Designing a minibinder against a DUF4376 domain-containing protein

A tryptophan on a helix near the N-terminus was the landmark of this site on the DUF4376 domain-containing protein from Phascolarctobacterium succinatutens. The starting design, a 63-residue minibinder, faced it with two helices. Nothing here was measured: all structures and binding effects were computational predictions.

Target sequence: MNIANIKLPEEWQLDLYKKGKISKLKNDRDNKEVEPIEYNGFLYDYDSKARERINAAIIALDDMGAGSRINWTSYNNYDVLVTAKDLRKIIANVAIRSNKLHTAYRLAKEKIEQATTKEEVDKITLEL

Starting binder sequence: SSFEGMTPRERRAEVEIQMSNAIEVADEKLEALRKRGNPPSPEEIAIVLTFLRVVLAALMKEL

Structure prediction before any mutation:
């Protein structure tokens, strides 16, 4: 049988197209969750290695006493004096961003599941 | 979805995602048939299996 001559039901083609779009938006969400985060005019790395370094720095700063600062190199290579409070605010801002990304993905997935054409699916994006 | 411009590793990863998506569609169609309250006919089962075979065969050609 020549596969090129077999027509798939249009409903099933649309369902497959939807799954593909959902997979792409999921990947986009995951990539955006680890992008640098802005805090007080500087961008800070937040990949898995940066998260570990931030957590370790908070522990060290807490041991050094209230108001202690360390020099921190931002994503865009500026040296910034930061406190444990600054690093905690960076983590909090990332947590808020991640919650918005997960909510945007869930809503986009729901819209995709209800779409009736490929053109409708194409228009759906992560809305933050 | 386009395979154009992918490395062999990227192409294999994309094929695996699309195969998984096709299997999920087939599972959903079988579940919808089960929920009708009567057993699926052999023809209805064959349509699902044909869908899966056609899509998986097309994806295998991209490897």
């Amino acid at each position: 049988m020549n596969i090129a001559n077999i027509k798939l039901p249009e409903e099933w083609q649309l369902d497959l197209y939807k799954k593909g779009k959902i997979s792409k938006l999921k990947n986009d969400r995951d990539n955006k969750e680890v992008e640098p985060i802005e805090y007080n005019g500087f961008l800070y790395d937040y990949d898995s290695k940066a998260r570990e370094r931030i957590n370790a720095a908070i522990i060290a700063l807490d041991d050094m006493g209230a108001g202690s600062r360390i020099n921190w190199t931002s994503y865009n290579n500026y040296d910034v004096l930061v406190t444990a409070k600054d690093l905690r605010k960076i983590i909090a801002n990332v947590a808020i961003r991640s919650n918005k990304l997960h909510t945007a993905y869930r809503l986009a997935k729901e819209k995709i599941e209800q779409a009736t054409t490929k053109e409708e699916v194409d228009k759906i994006t992560l809305e933050l | 979805s386009s395979f154009e411009g992918m490395t062999p590793r990227e192409r294999r990863a994309e094929v695996e995602i699309q195969m998984s998506n096709a299997i999920e569609v087939a599972d959903e169609k079988l579940e919808a048939l089960r929920k009708r309250g009567n057993p699926p006919s052999p023809e209805e089962i064959a349509i699902v299996l044909t869908f899966l075979r056609v899509v998986l065969a097309a994806l295998m050609k991209e490897l």

The binder's first helix lay along target Asp15, Leu16, Lys19 and Ser23, while its second met target Ile6, Leu8 and Trp12. Each trial made one or more swaps in the best design so far, the baseline, and was judged against it.

Trial 1. Given A58R, the binder was predicted to bind far better. Ala58, on the second helix, had made no steady contact, whereas the longer arginine brushed target Ala4, Ile6 and Leu8. Nearby, binder Thr50 gained packing on target Ile6, and binder Arg53 and Val54 on target Ile3. The arginine may have helped settle the target's N-terminal segment against the helix. It was carried forward.

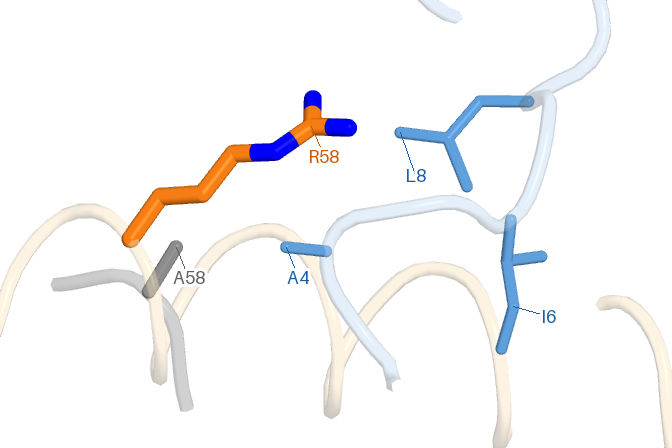
A58R beside target Ala4, Ile6 and Leu8, with the old side chain gray, the new one orange and target residues blue, as in all close-ups. Each close-up shows one of several predicted models, with close polar atoms joined by dashes; the description keeps to bonds found in a majority of the models.

Trial 2. The model estimated that N21F, E24K and V48H together greatly diminished binding. Binder Asn21 had hydrogen-bonded to target Ser23 and the Lys19 backbone, Glu24 had formed a salt bridge with Lys19, and Val48 had packed on Trp12. The variant could not be placed reliably. Setting lysine opposite lysine was a plausible liability, but no swap could be singled out.

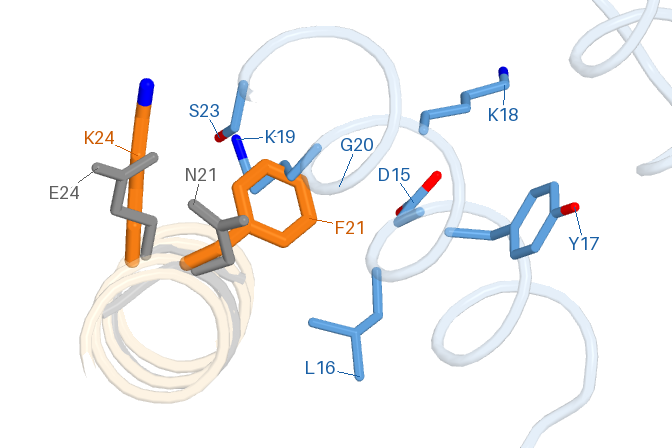
N21F and E24K laid onto the earlier pose, near target Asp15 through Gly20 and Ser23.

Trial 3. The prediction was that A22V weakened binding. On the first helix, valine packed against target Leu16, which alanine had only grazed. Binder Ile47 and Phe51 also gained contacts, but Arg53 and Val54 lost target Ile3, and Val54 lost Ile6. The extra bulk may have shifted the fit at the N-terminal segment's expense.

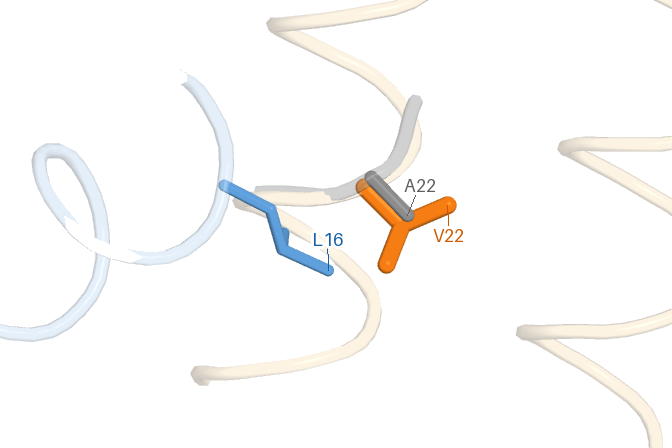
A22V beside target Leu16.

Trial 4. With R58W, the binder was expected to bind far worse. Arginine's light touch on target Ala4, Ile6 and Leu8 disappeared, and tryptophan found no stable partner, although binder Phe51 picked up Leu8. Size alone apparently could not substitute for a flexible chain with a polar tip.

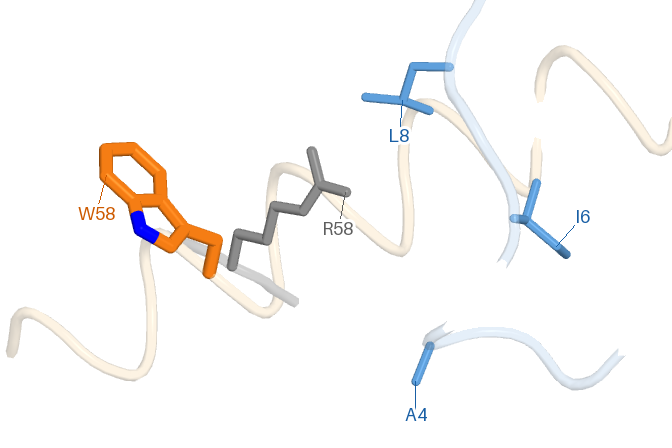
R58W with target Ala4, Ile6 and Leu8.

Trial 5. E14K, A22P and I47Y were estimated to diminish binding sharply. Binder Glu14 had made no steady contact, Ala22 had skimmed target Leu16, and Ile47 had packed on Trp12. No trustworthy complex emerged. Proline within a helix removes a backbone hydrogen bond, making it a suspect, though the swaps were not separated.

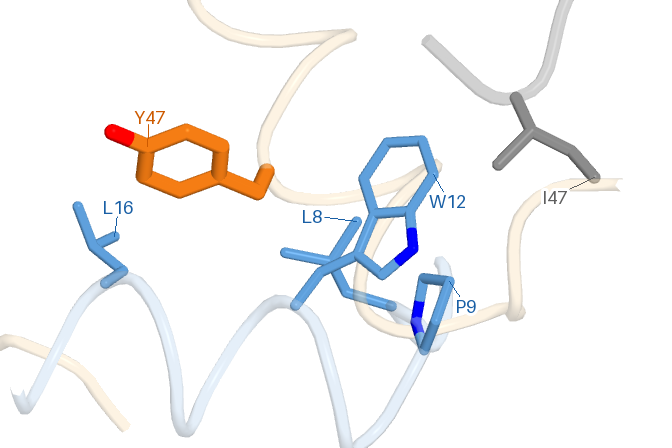
I47Y laid onto the earlier pose, near target Leu8, Pro9, Trp12 and Leu16.

Trial 6. K29Y, by the prediction, weakened binding greatly. Lys29, on the first helix, had formed salt bridges with target Glu11 and Asp15 while packing on Trp12. With tyrosine, the binding mode became uncertain. A neutral ring probably could not replace a side chain offering both hydrocarbon to the tryptophan and positive charge to the acids.

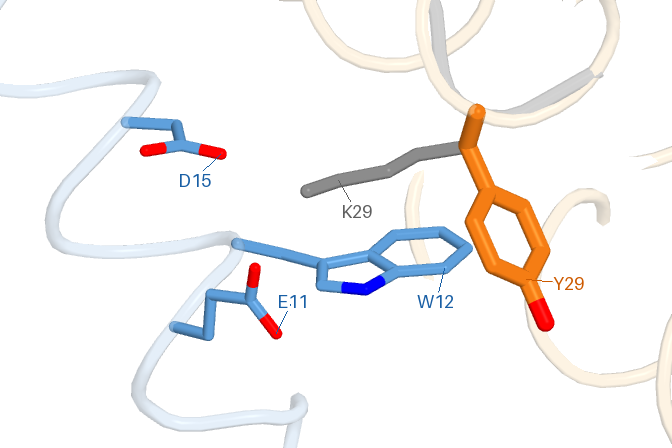
K29Y laid onto the earlier pose, near target Glu11, Trp12 and Asp15.

Trial 7. Given E14R, V25I and F51M, the binder was predicted to bind far worse. Binder Glu14 had no lasting contact, but Val25 had sat against target Asp15, Leu16 and Lys19, and Phe51 against Trp12. The variant had no reliable placement. Reshaping central packing on both helices at once may have been too much, but the cause remained unresolved.

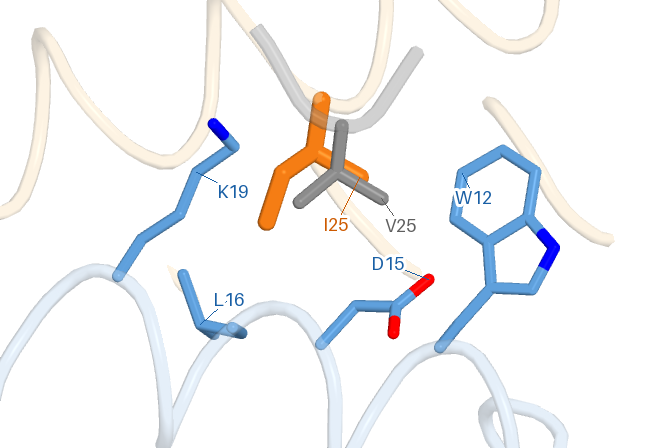
V25I with target Trp12, Asp15, Leu16 and Lys19.

Trial 8. The model estimated that E28Q diminished binding. Glu28, on the first helix, had formed a salt bridge with target Lys19, which glutamine scarcely touched. Binder Val54 also lost target Ile3. Since the two side chains are nearly the same size, the missing charge was the likely cause.

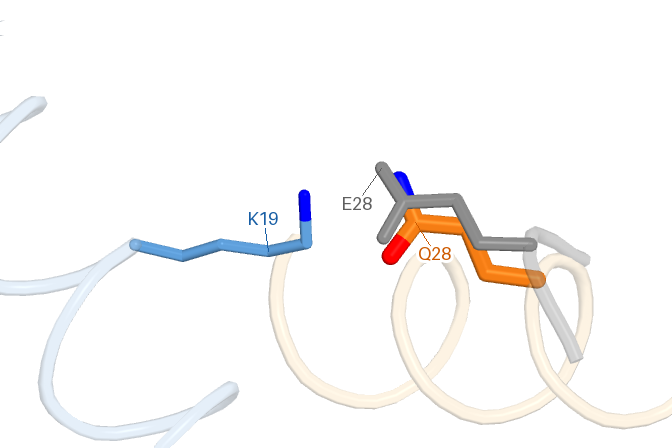
E28Q beside target Lys19.

Trial 9. The prediction for V54R was weaker binding. Val54, on the second helix, had packed among target Ile3, Ile6 and Leu8, and arginine kept only Leu8. Binder Ile47 and Thr50 gained contacts, but Arg53 lost target Ile3 and Val55 lost Leu16. This greasy cluster seemed to prefer a compact nonpolar partner.

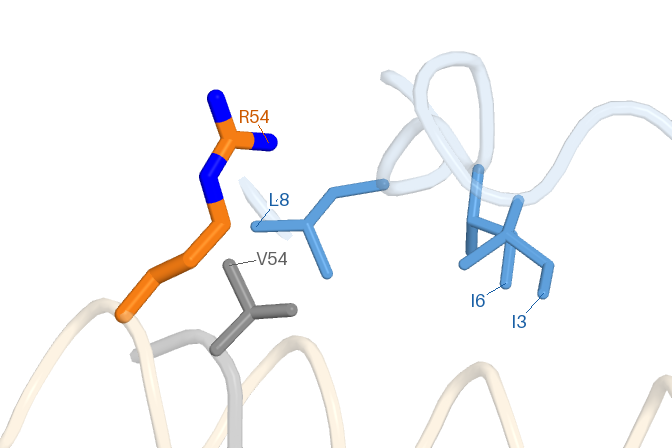
V54R with target Ile3, Ile6 and Leu8.

Trial 10. With E24M, the binder was expected to bind about as well as before. Methionine gave up the salt bridge to target Lys19 but still packed against it. Contact with the lysine's hydrocarbon chain may therefore have mattered more here than charge. The baseline kept Glu24.

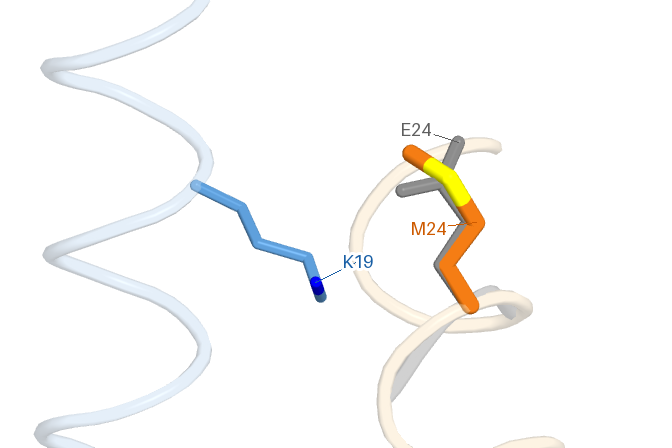
E24M beside target Lys19.

Trial 11. V55E was estimated to diminish binding. Glutamate still lay against target Leu16, as valine had, but put a charge beside a nonpolar side chain, which was probably costly. Contacts also shifted along the second helix: Ile47 and Thr50 gained packing, while Arg53 and Val54 lost target Ile3, and Val54 lost Ile6.

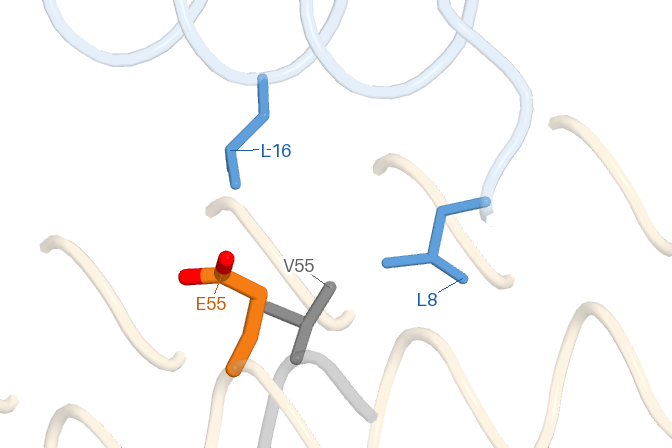
V55E with target Leu8 and Leu16.

Trial 12. N21F on its own was predicted to strengthen binding. The asparagine's hydrogen bonds gave way to a ring lying over target Lys19, Gly20 and Ser23. Glycine leaves a helix surface open, which probably suited a flat aromatic. Binder Val25 gained target Trp12 and Ile47 gained Pro9, though Thr50 lost Ile6 and Arg53 lost Ile3. Phe21 joined the baseline, suggesting that trial 2 had suffered from the accompanying swaps or their combination.

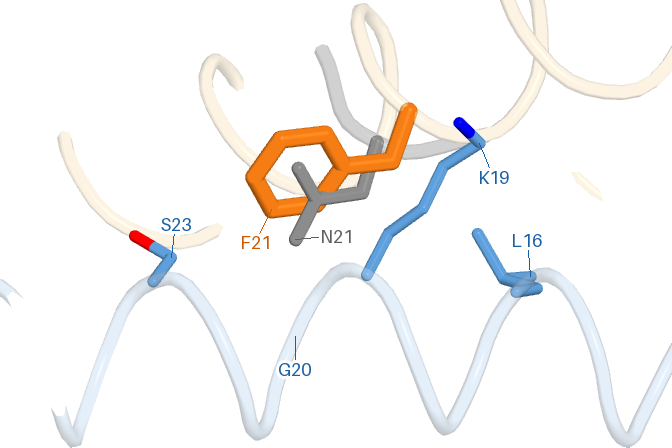
N21F with target Leu16, Lys19, Gly20 and Ser23.

Trial 13. Given F51G, the binder was expected to bind worse. The phenylalanine had packed on target Trp12, while glycine hardly reached it or Leu8. Binder Leu52 and Val55 came into contact with Trp12, but packing on target Pro9, Leu16 and Lys19 was lost elsewhere. Removing the ring probably left a hollow, and glycine may also have loosened the helix.

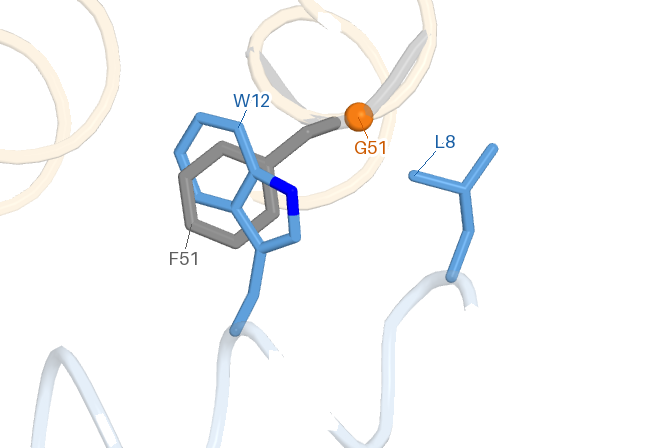
F51G with target Leu8 and Trp12, the old binder laid onto the new pose.

Trial 14. The model estimated that F3L, I47K and L52F greatly diminished binding. Binder positions 3, in a loop, and 52, on the second helix, had no steady target contact before or after. Ile47 had packed on target Pro9 and Trp12, whereas lysine only brushed them and Ile6. Binder Phe51 gained target Leu16. These modest changes did not readily explain so large a drop.

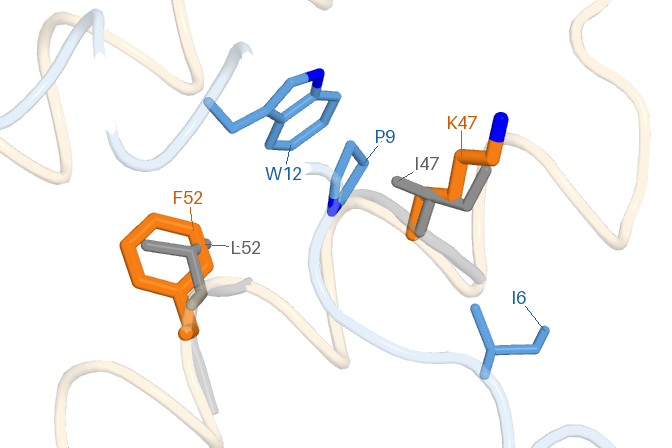
I47K and L52F with target Ile6, Pro9 and Trp12, the old binder laid onto the new pose.

Trial 15. Together, E14Q, I47L and R58L were predicted to weaken binding. Binder position 14 lost a faint touch on target Lys24, and Leu47 preserved the packing on Pro9 and Trp12. In this baseline, Arg58 had packed on target Ile3 and hydrogen-bonded to the backbone of Ile3, Ala4 and Ile6, and leucine kept none of this. That loss was the likeliest explanation, though it was not isolated.

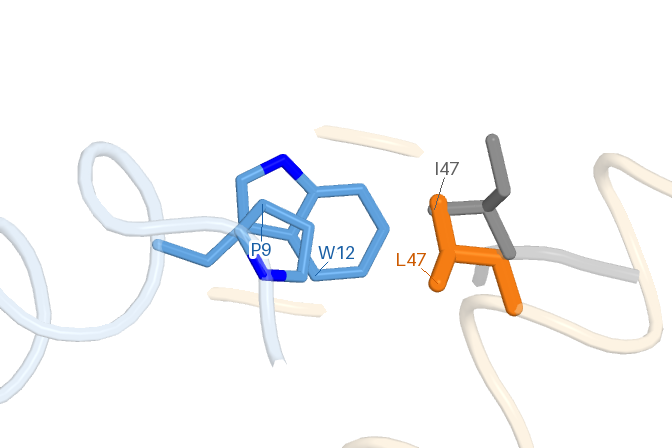
I47L beside target Pro9 and Trp12.

Trial 16. With Q18W, I47K and V55I, the binder was expected to bind better. On the first helix, Gln18 had grazed target Leu16, while tryptophan covered both Leu16 and Gly20. Lys47 packed on target Pro9 and Trp12, as isoleucine had, and Ile55 added Leu8 to the existing Leu16 contact. Binder Thr50 and Arg53 regained target Ile6 and Ile3, respectively, though Val25 lost Trp12 and Lys29 lost its bridge to Glu11. Broader nonpolar coverage plausibly helped, but the credit could not be divided. All three swaps were carried forward, so Lys47, also present in trial 14, was at least tolerable in this setting.

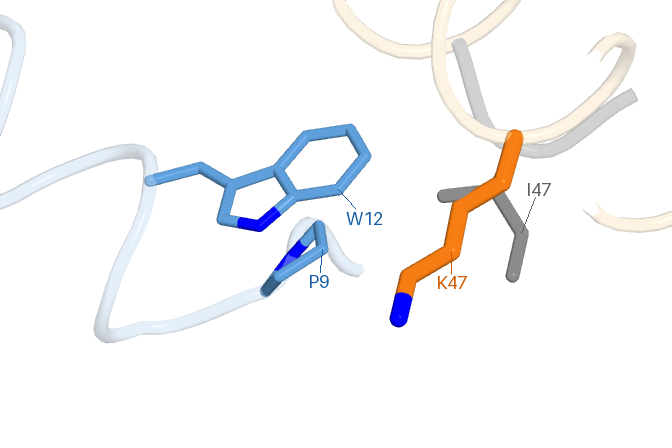
I47K beside target Pro9 and Trp12.

Trial 17. A57M was estimated to leave binding essentially unchanged. Methionine, on the second helix, packed on target Ile3, which alanine had only skimmed. The contact may have added little because binder Arg53 and Val54 already covered that residue. Ala57 stayed.

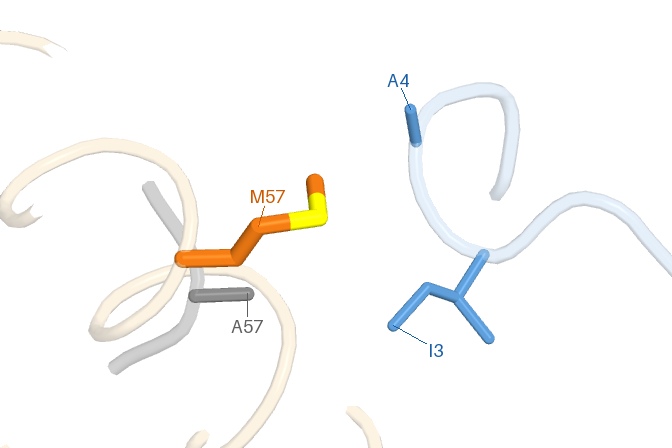
A57M with target Ile3 and Ala4.

Trial 18. The prediction was that E24D weakened binding greatly. Aspartate kept the charge but, being one methylene shorter, lost both the salt bridge and the packing on target Lys19. Binder Val54 also lost target Ile3. Since neutral methionine had been tolerated in an earlier baseline, reach seemed to be the main requirement.

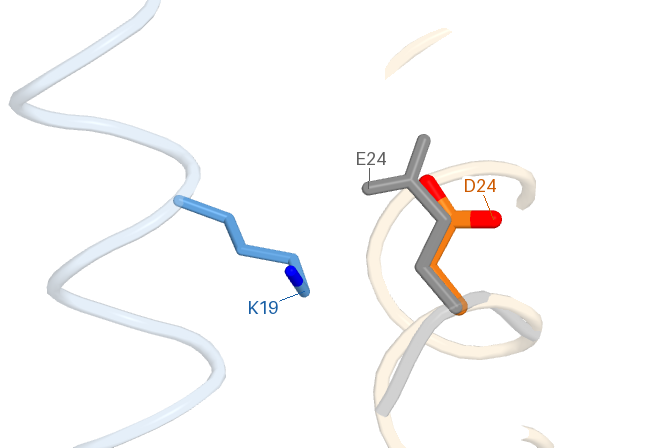
E24D beside target Lys19.

Trial 19. Given V48I, the binder was predicted to bind far worse. Isoleucine still packed on target Trp12, but binder Glu24 lost its packing on Lys19, and Arg53 and Val54 lost Ile3. One extra carbon in a snug spot may have displaced the partners enough to disturb distant contacts.

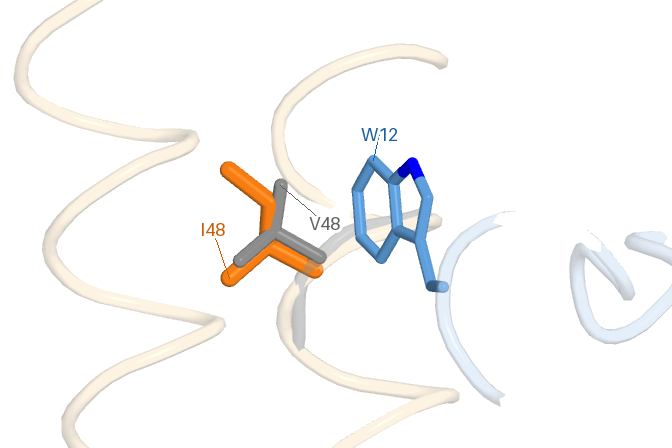
V48I beside target Trp12, the old binder laid onto the new pose.

The best design overall came from trial 16 and carried Q18W, N21F, I47K, V55I and A58R. It was predicted to bind far better than the starting design, with a confidently modelled interface.

Final binder sequence: SSFEGMTPRERRAEVEIWMSFAIEVADEKLEALRKRGNPPSPEEIAKVLTFLRVILARLMKEL

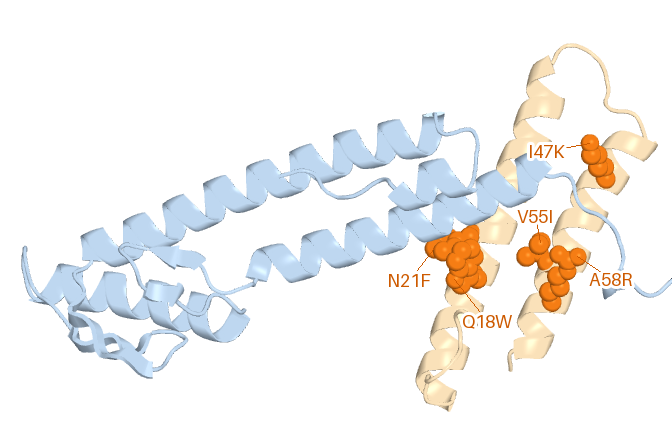
The final complex, with the target pale blue, the binder pale orange and side chains that differ from the start as orange spheres.

The predictions favored a close fit around target Trp12, supplied by binder Val48, the ring of Phe51, and Lys29, which also paired with Asp15. Position 47 packed there as either isoleucine or lysine. At target Lys19, they favored a negative charge at binder position 28 and a long side chain, glutamate or methionine, at 24, with Val25 alongside. Near target Gly20 they favored phenylalanine at 21, while Trp18 and Ile55 covered Leu16 as part of a jointly favorable set of swaps. Along target Ile3, Ile6 and Leu8, they favored a compact nonpolar residue at 54, flanked by Thr50 and Arg53, and arginine at 58 to reach the backbone.

The predictions argued against extra bulk at binder positions 22 and 48, charge at 54 and 55, glycine at 51, a short side chain at 24, and replacing Lys29 or Arg58 with an aromatic ring. A new local contact was not enough by itself, particularly when the binder lost its hold on the target's N-terminal segment.